Substitutions in a nanobody designed against Immunity protein 45

The target was Immunity protein 45 of a polymorphic toxin system from Krasilnikovia cinnamomea, possibly a single domain of it: MPEKDGTVKHQGKVATPRVSAAAWTELTGYRAEYLSRGTVLRCPADYPYESVVDFLLIEDLESPSGFSLLVATGYKAGITLVRLPAEALLLRDGIRAVDRAWLVANWNAWIYERGPEGVLVAENYLAIDDPGDRDHG

The starting binder was a nanobody of 119 residues: QVQLVESGGGLVQPGGSLRLSCAASGSISSLFAVGWYRQAPGEQRESVASMLALGRTEYADSVKGRFTISRDNAKNTVALQMNSLKPEDTAVYYCHARQQRRAKDYDYWGQGTQVTVSS

Backbone model:
């Protein structure tokens, strides 16, 4: 495989030069006090998920907090993972969002047995704007 | 876990009223749906009234206008106000709640309280 063909290889902190990759940070070290609609949580996983599964934070009028997590990747994609309880809701300065501290503290009881350590957060998925610029994974 | 305990059942004359109450051991603010089902002898259990977490209510056609579901987050209770009772309302009434977490639906049921409408 030629090294000079411009194929972007997997590297730690190096972002794709044409389209910014999602900026992943650890959930337990995330600076914001809250997570907004559209946030992605990337979680190490086991069967019935793949080795990694993404959960998408969505607005859900049937959820006590107004928010749910949706399984966003793999064989289980499309399943509602959790309807977050009212205690997960943070209201601050007109913002409605999910309380990060609650999520970390209640991760294993409400979300998944693996975590909250090792869970990564991104503010959203980014659409691909150049179809010729694809990763192998 | 959530445990549900009903109260308020009993014997009442047609046209009378009863108020059922359901106490929850966990916070009802963690439940995305709460409601009441009933089952008469030899019948299938049927939904009577339900309330979603944000307050949307649904009622069986047979009870609309006569029954009102409510909840009190401070008292951690769900109630069913039953007015204009008819003999066909005779049944065991069950408190029901749903919670969704860890990719599973959890259904919680009370033990039931008997309502008998008889002259």
């Amino acid at each position: 495989m030629p090294e000079k063909d411009g194929t972007v290889k997997h590297q730690g902190k190096v972002a794709t030069p044409r389209v910014s990759a999602a900026a992943w940070t650890e959930l337990t070290g995330y600076r914001a006090e809250y997570l907004s609609r559209g946030t992605v949580l990337r979680c190490p996983a086991d069967y019935p998920y793949e080795s990694v599964v993404d959960f998408l934070l969505i607005e859900d009028l049937e959820s006590p907090s107004g928010f749910s997590l949706l399984v966003a990747t793999g064989y289980k994609a499309g399943i509602t993972l959790v309807r977050l309880p009212a205690e997960a809701l943070l209201l601050r300065d007109g913002i409605r969002a999910v309380d990060r501290a609650w999520l970390v503290a209640n991760w294993n009881a409400w979300i998944y047995e693996r975590g909250p350590e090792g869970v990564l957060v991104a503010e959203n998925y980014l659409a691909i704007d150049d179809p010729g610029d694809r990763d192998h994974g | 876990q959530v445990q549900l305990v009903e109260s308020g059942g009993g014997l009442v004359q047609p046209g009378g009223s009863l108020r059922l109450s359901c106490a929850a051991s966990g916070s009802i603010s963690s439940l995305f749906a709460v409601g009441w089902y009933r089952q008469a002898p030899g019948e299938q259990r049927e939904s009577v009234a339900s309330m979603l977490a944000l307050g949307r209510t649904e009622y069986a056609d047979s009870v609309k206008g006569r029954f009102t579901i409510s909840r009190d987050n401070a008292k951690n209770t769900v109630a069913l106000q039953m007015n204009s009772l008819k003999p066909e309302d005779t049944a065991v009434y069950y408190c029901h709640a749903r919670q969704q977490r860890r990719a599973k639906d959890y259904d919680y049921w009370g033990q039931g309280t008997q309502v008998t409408v008889s002259s």

Residues are numbered sequentially along each chain, without an antibody numbering scheme. All structures and binding effects described here were computed, and only experiments could confirm them.

The site brought together three stretches of the target. A loop from Leu61 to Gly66, carrying the acidic Glu62 and the ring of Pro64, faced the nanobody's first two binding loops, CDR1 and CDR2. The stretch from Thr80 to Glu87 included a short strand that paired with the backbone of the third loop, CDR3, and a helical turn that met CDR1. The stretch from Asn108 to Glu113 presented Trp110 to both CDR1 and CDR3. Each mutant was made from, and compared with, the best design so far, called the reference.

The first mutant was Ser29Asn/Arg101Gln/Ala103Pro. Binder Ser29 had hydrogen-bonded to target Ala86 and Glu87, Arg101 had bonded to the backbone of target Ala109 and leaned on Trp110, and Ala103 had packed against target Leu81 and paired with its backbone. The combination was predicted to be very harmful, and no reliable complex could be modelled. Proline lacks the amide hydrogen used in strand pairing, which made it a plausible culprit, but the three effects could not be separated.

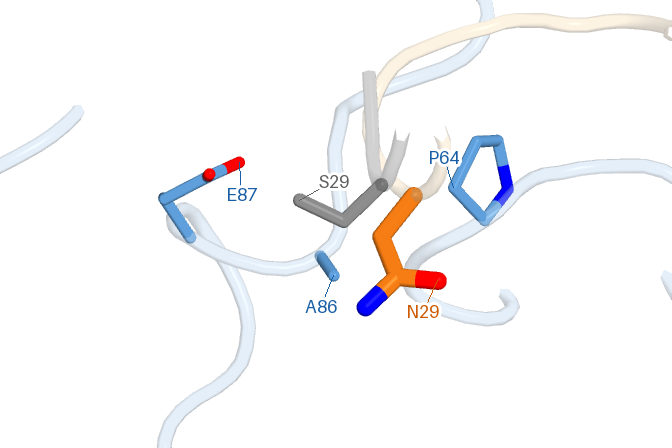
Ser29Asn is overlaid on the reference pose, with the old side chain gray, the new one orange, and target Pro64, Ala86 and Glu87 blue. Here and below, any dashes link polar atoms that lie close in one sampled model; a bond that most other predictions lack is treated as absent in the text.

Ala53Lys put a long, positive side chain in CDR2, where a methyl group had rested on target Pro64. Predicted affinity was far lower. The mutant had no dependable pose, but one reading was that lysine could not fit so close to the target loop, whatever attraction Glu62 offered.

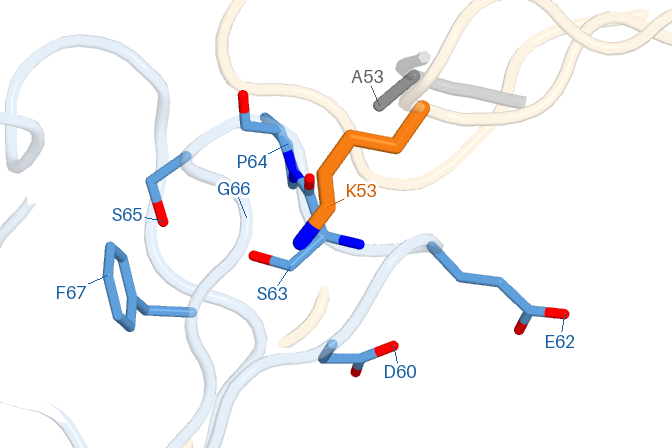
Ala53Lys is overlaid on the reference pose beside target Asp60, Glu62, Ser63 and Pro64.

Leu31Gly removed a CDR1 side chain that only grazed target Pro64. This was predicted to be strongly harmful, and the binder's placement became uncertain. So faint a contact did not explain the loss. The leucine may have supported the shape of CDR1, which a flexible glycine would loosen.

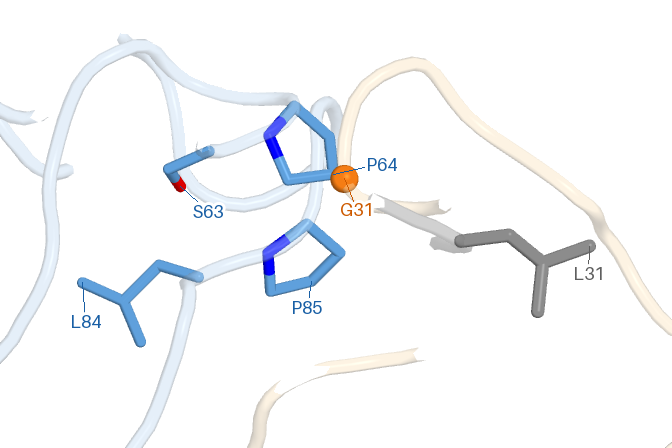
Leu31Gly is shown on the reference pose with target Ser63, Pro64, Leu84 and Pro85.

Gln100Arg changed a CDR3 residue that packed against target Thr80 and Arg83 and hydrogen-bonded to both, including a backbone pairing with Arg83. The mutant had much lower predicted affinity and no trustworthy pose. Arginine probably could not reproduce the glutamine's polar fit, and it would have brought a positive charge near target Arg83.

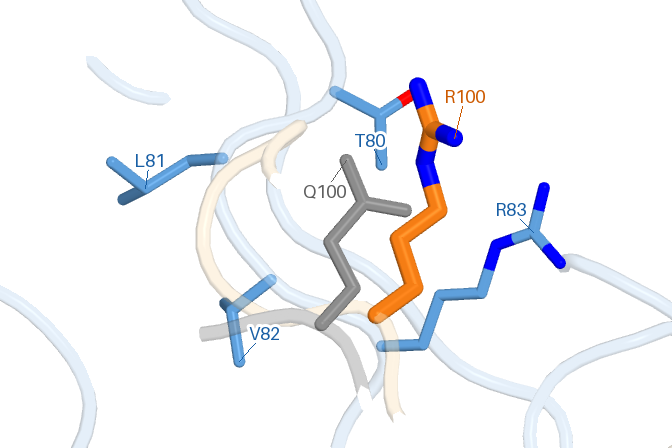
Gln100Arg is placed on the reference pose along target Thr80, Leu81, Val82 and Arg83.

Ala53Gly deleted the methyl group that lay against target Pro64. The substitution was predicted to be helpful, and this mutant became the reference. Gly53 only brushed target residues Leu61 to Pro64, and binder Leu54 stopped packing against Leu61. Added contact was therefore not the explanation. More likely, glycine relieved crowding or allowed CDR2 a more comfortable backbone turn.

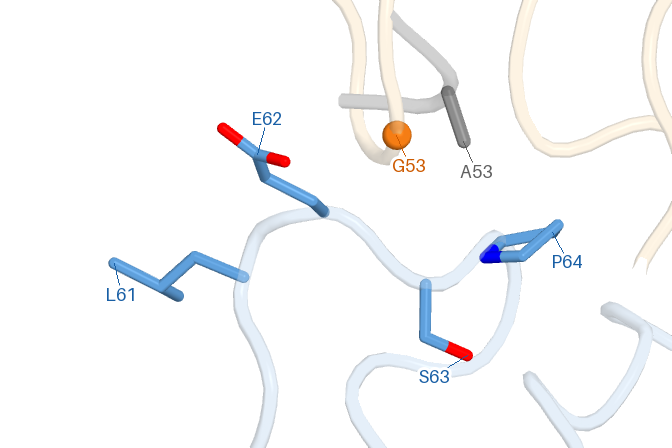
Ala53Gly is shown beside target Leu61, Glu62, Ser63 and Pro64.

Ser30Asp introduced a negative charge in CDR1, where serine had touched target Trp110. Predicted affinity was lower, so the reference stood. The aspartate kept that contact and also reached target Pro85, but it sat close to target Glu87. Repulsion between the two acids may have outweighed the extra packing.

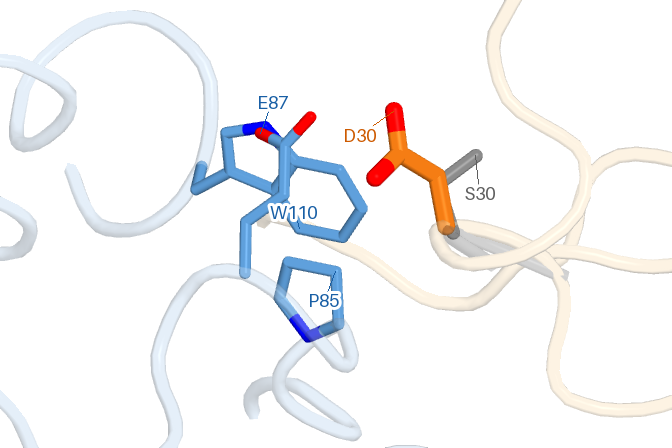
Ser30Asp is shown with target Pro85, Glu87 and Trp110.

Gly53Thr placed a branched, polar side chain where glycine had skimmed the target loop from Leu61 to Pro64. It was predicted to be harmful. Threonine hydrogen-bonded to the backbone of target Glu62 and packed against Glu62, Ser63 and Pro64, so the contacts alone looked richer. As with alanine and lysine, the cost of fitting a side chain here seemed to exceed the return.

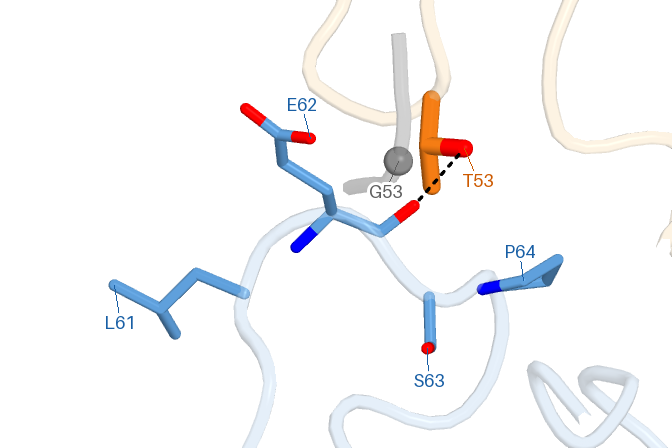
Gly53Thr is shown against the target loop from Leu61 to Pro64.

Arg101Met exchanged a charged CDR3 side chain for a long, neutral one. The arginine had bonded to the backbone of target Ala109 and lain against Trp110. Predicted affinity was essentially unchanged, and the reference kept arginine. Methionine lost the hydrogen bond but still covered Trp110, suggesting that nonpolar packing was the useful part of this position.

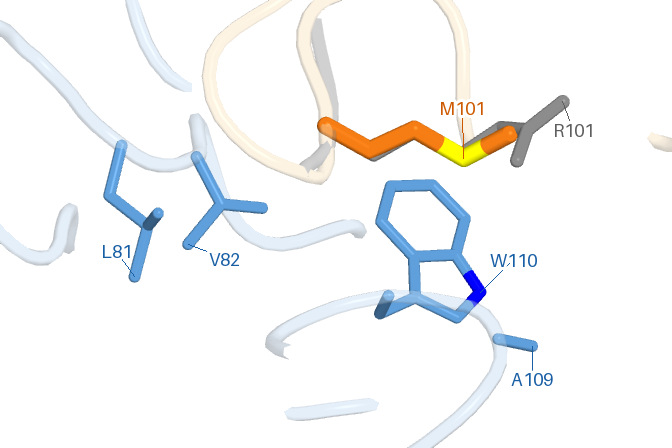
Arg101Met is shown with target Leu81, Val82, Ala109 and Trp110.

Ser30Ala took the hydroxyl off the serine next to target Trp110. The change was predicted to be harmless but brought no gain, and it was not kept. Alanine still touched Trp110, while binder Leu54 regained its packing against target Leu61. The hydroxyl appeared to be dispensable.

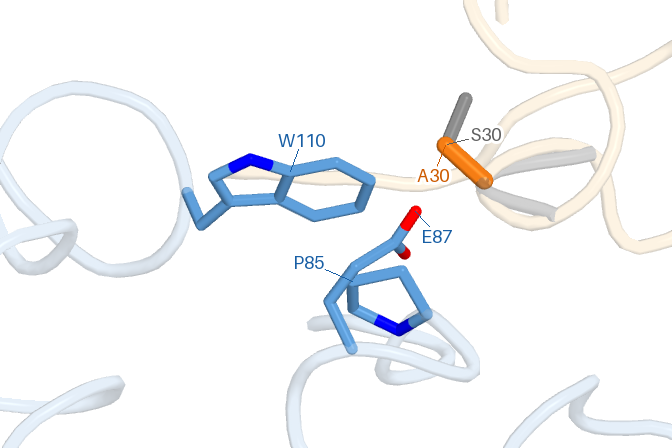
Ser30Ala is shown near target Pro85, Glu87 and Trp110.

Leu52Ile moved the branch point of a CDR2 side chain. The leucine had touched target Glu62 in the starting design but made no consistent contact in the reference. Predicted affinity was higher, and isoleucine joined Gly53 in the new reference. Ile52 packed against Glu62, perhaps because branching nearer the backbone held it more steadily toward the target.

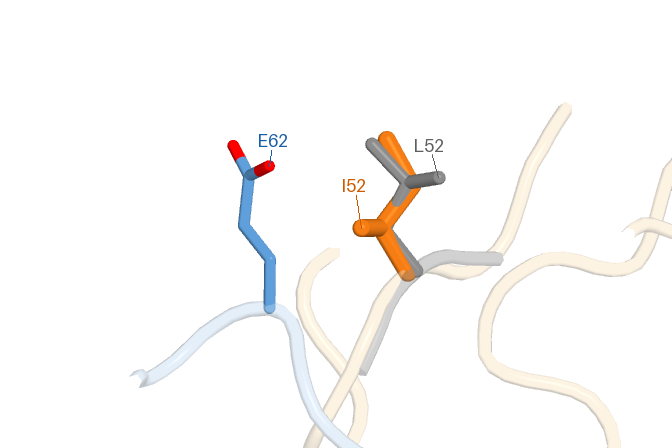
Leu52Ile is shown next to target Glu62.

Ala103Val enlarged the CDR3 residue that packed against target Leu81 and paired with its backbone. It was predicted to be severely harmful, with no credible bound arrangement. Valine usually suits strands, so a lack of room seemed the likelier cause. That would also fit the earlier mutant containing proline here.

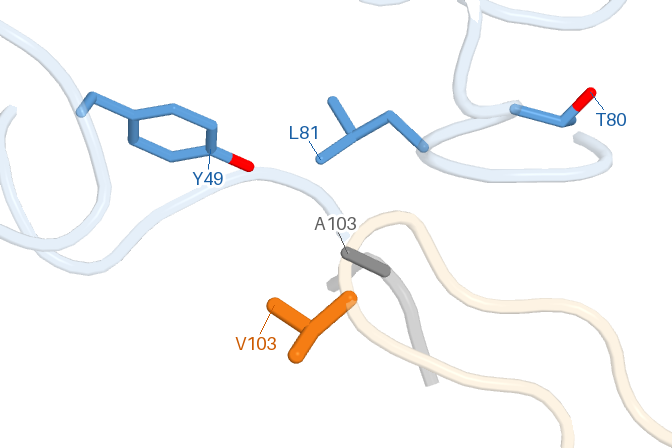
Ala103Val is overlaid on the reference pose near target Tyr49, Thr80 and Leu81.

Ser30Pro/Leu31Ser/Phe32Tyr rewrote a stretch of CDR1. Ser30 had touched target Trp110, Leu31 had grazed target Pro64, and Phe32 had packed against target Pro64 and Arg83. Predicted affinity fell sharply, and the complex could not be modelled with confidence. Proline might have distorted the loop, and the loss of Leu31 echoed Leu31Gly, but this mutant isolated neither effect.

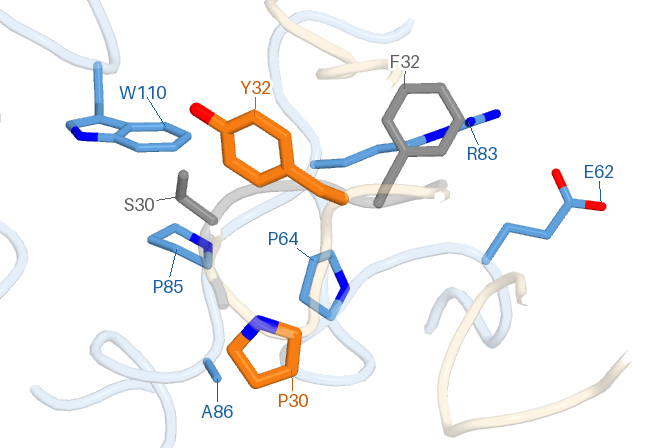
Phe32Tyr and Ser30Pro are placed on the reference pose among target Pro64, Arg83, Pro85 and Trp110.

Arg56Phe put an aromatic ring in place of a CDR2 arginine that, in the reference, formed a salt bridge with target Glu62. The result was a far lower predicted affinity and no reliable pose. Phenylalanine cannot pair with a carboxylate as arginine does, so the lost charge partnership was the likely reason.

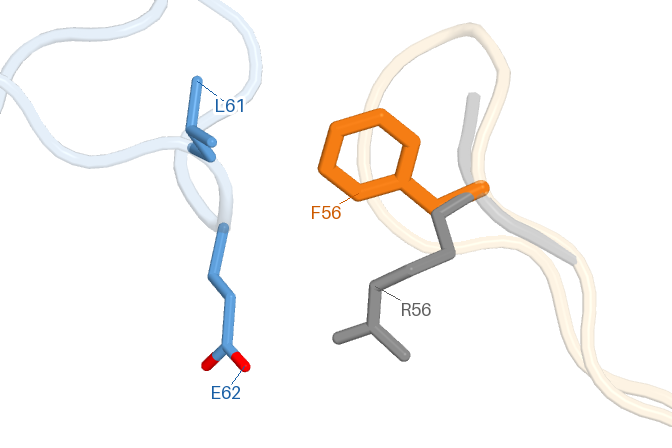
Arg56Phe is shown on the reference pose beside target Leu61 and Glu62.

Gly53Asp added a short, acidic side chain where glycine lightly met target Leu61 to Pro64. This was predicted to be very harmful, and the binder had no well-defined placement. Repulsion from target Glu62 may have contributed. However, lysine had also fared badly, and alanine and threonine both trailed glycine, so limited space or backbone geometry better explained the whole series.

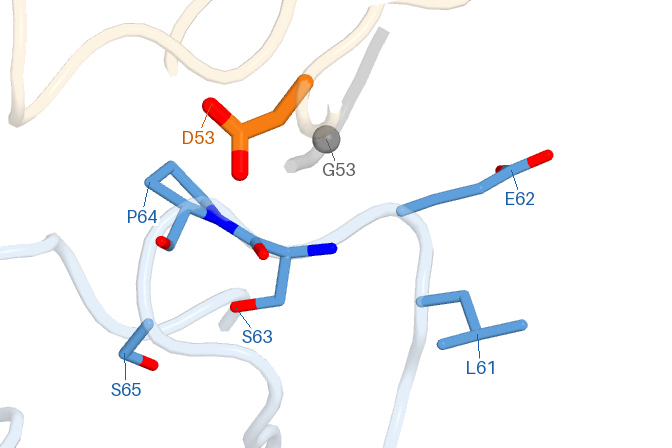
Gly53Asp is shown with the target loop from Leu61 to Ser65.

Phe32Tyr, on its own, added a hydroxyl to the ring lying against target Pro64 and Arg83. It was predicted to be helpful and entered the reference. Tyrosine kept the same partners with no new hydrogen bond, so the contacts did not explain the gain, although a polar ring edge may have suited these surroundings. The result also pointed to position 30, position 31 or both as the trouble in the CDR1 triple mutant.

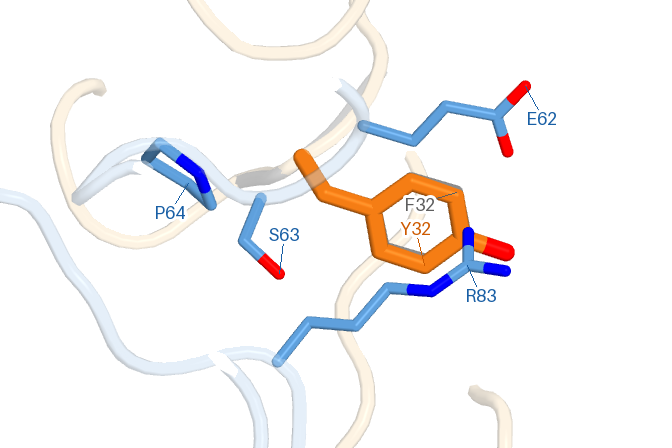
Phe32Tyr is shown with target Glu62, Ser63, Pro64 and Arg83.

Ser30Asp/Arg98Lys/Ala103Gly altered CDR1 and CDR3 together. Ser30 had rested on target Trp110, Arg98 had made no lasting target contact, and Ala103 had both packed and paired with target Leu81. Predicted affinity was higher, and all three substitutions were carried forward. Asp30 packed against target Pro85 and Trp110, again near Glu87, and binder Ser27 lost its hydrogen bond to that glutamate. Lys98 had no steady partner on the target, while Gly103 kept the backbone bond to Leu81 without the packing. Since Ser30Asp alone had been unfavorable in an earlier reference, the benefit may have come from the other substitutions or the changed background, but none could be credited individually.

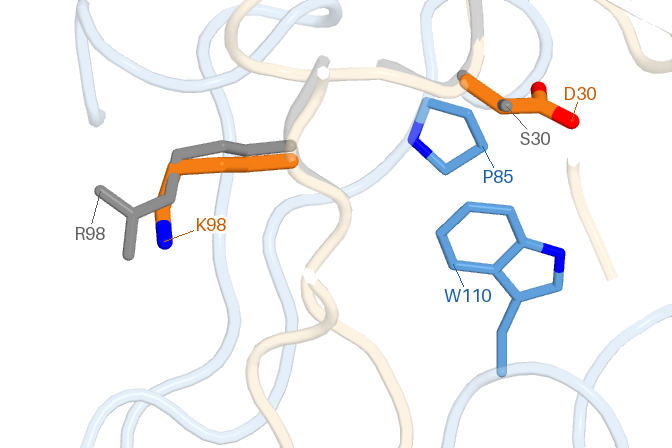
Ser30Asp and Arg98Lys are shown with target Pro85 and Trp110.

Ser29His placed a ring on a CDR1 residue whose backbone bonded to that of target Ala86. Predicted affinity stayed about level, and the reference retained serine. Histidine preserved the bond and added packing against Ala86, which suggested that this position worked mainly through its backbone.

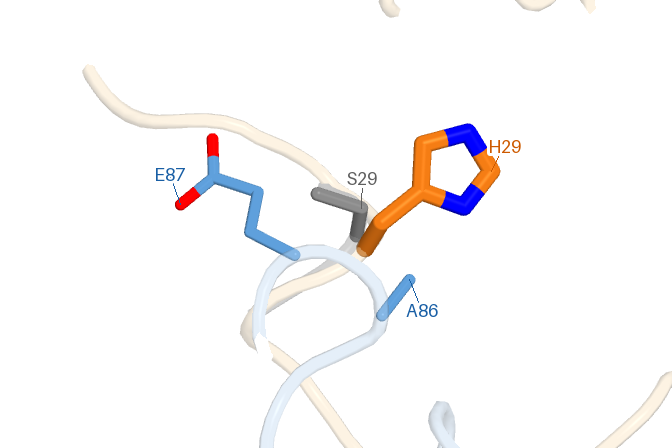
Ser29His is shown beside target Ala86 and Glu87.

The best design overall carried Ser30Asp/Phe32Tyr/Leu52Ile/Ala53Gly/Arg98Lys/Ala103Gly. Its predicted affinity was far higher than that of the starting nanobody, and its interface was modelled with confidence.

Its sequence was: QVQLVESGGGLVQPGGSLRLSCAASGSISDLYAVGWYRQAPGEQRESVASMIGLGRTEYADSVKGRFTISRDNAKNTVALQMNSLKPEDTAVYYCHAKQQRRGKDYDYWGQGTQVTVSS

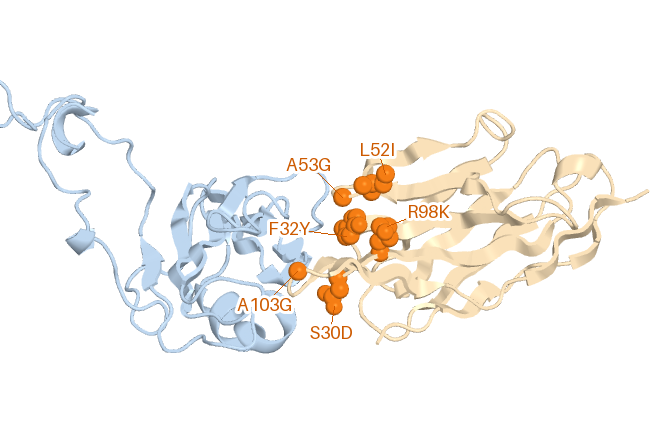
The whole final complex is shown with the target pale blue, the binder pale orange, and the side chains that differ from the start as orange spheres.

Taken together, the predictions favored a binder whose CDR3 ran along the target strand and gathered around target Trp110. Binder Gln100 bonded to target Thr80 and Arg83, and arginine was a poor replacement. Binder Gln99, Arg101 and Arg102 all packed against Trp110, with methionine serving equally well at 101. Arg102 also formed a salt bridge with target Glu113, although neither it nor Gln99 was varied. At binder position 103, the predictions favored alanine or glycine paired with the backbone of target Leu81, and disfavored valine and possibly proline.

Against the target loop, the predictions favored isoleucine at binder position 52, glycine at 53, arginine at 56 to meet target Glu62, and tyrosine at 32 against target Pro64 and Arg83. They also favored keeping binder Leu31, probably for loop shape. Binder positions 29 and 30 were more permissive, though an acid at 30, near target Glu87, was part of a gain only in combination. The main things to avoid were added bulk at 53 or 103, loss of the charge partner for Glu62, and the assumption that more contact must mean higher predicted affinity.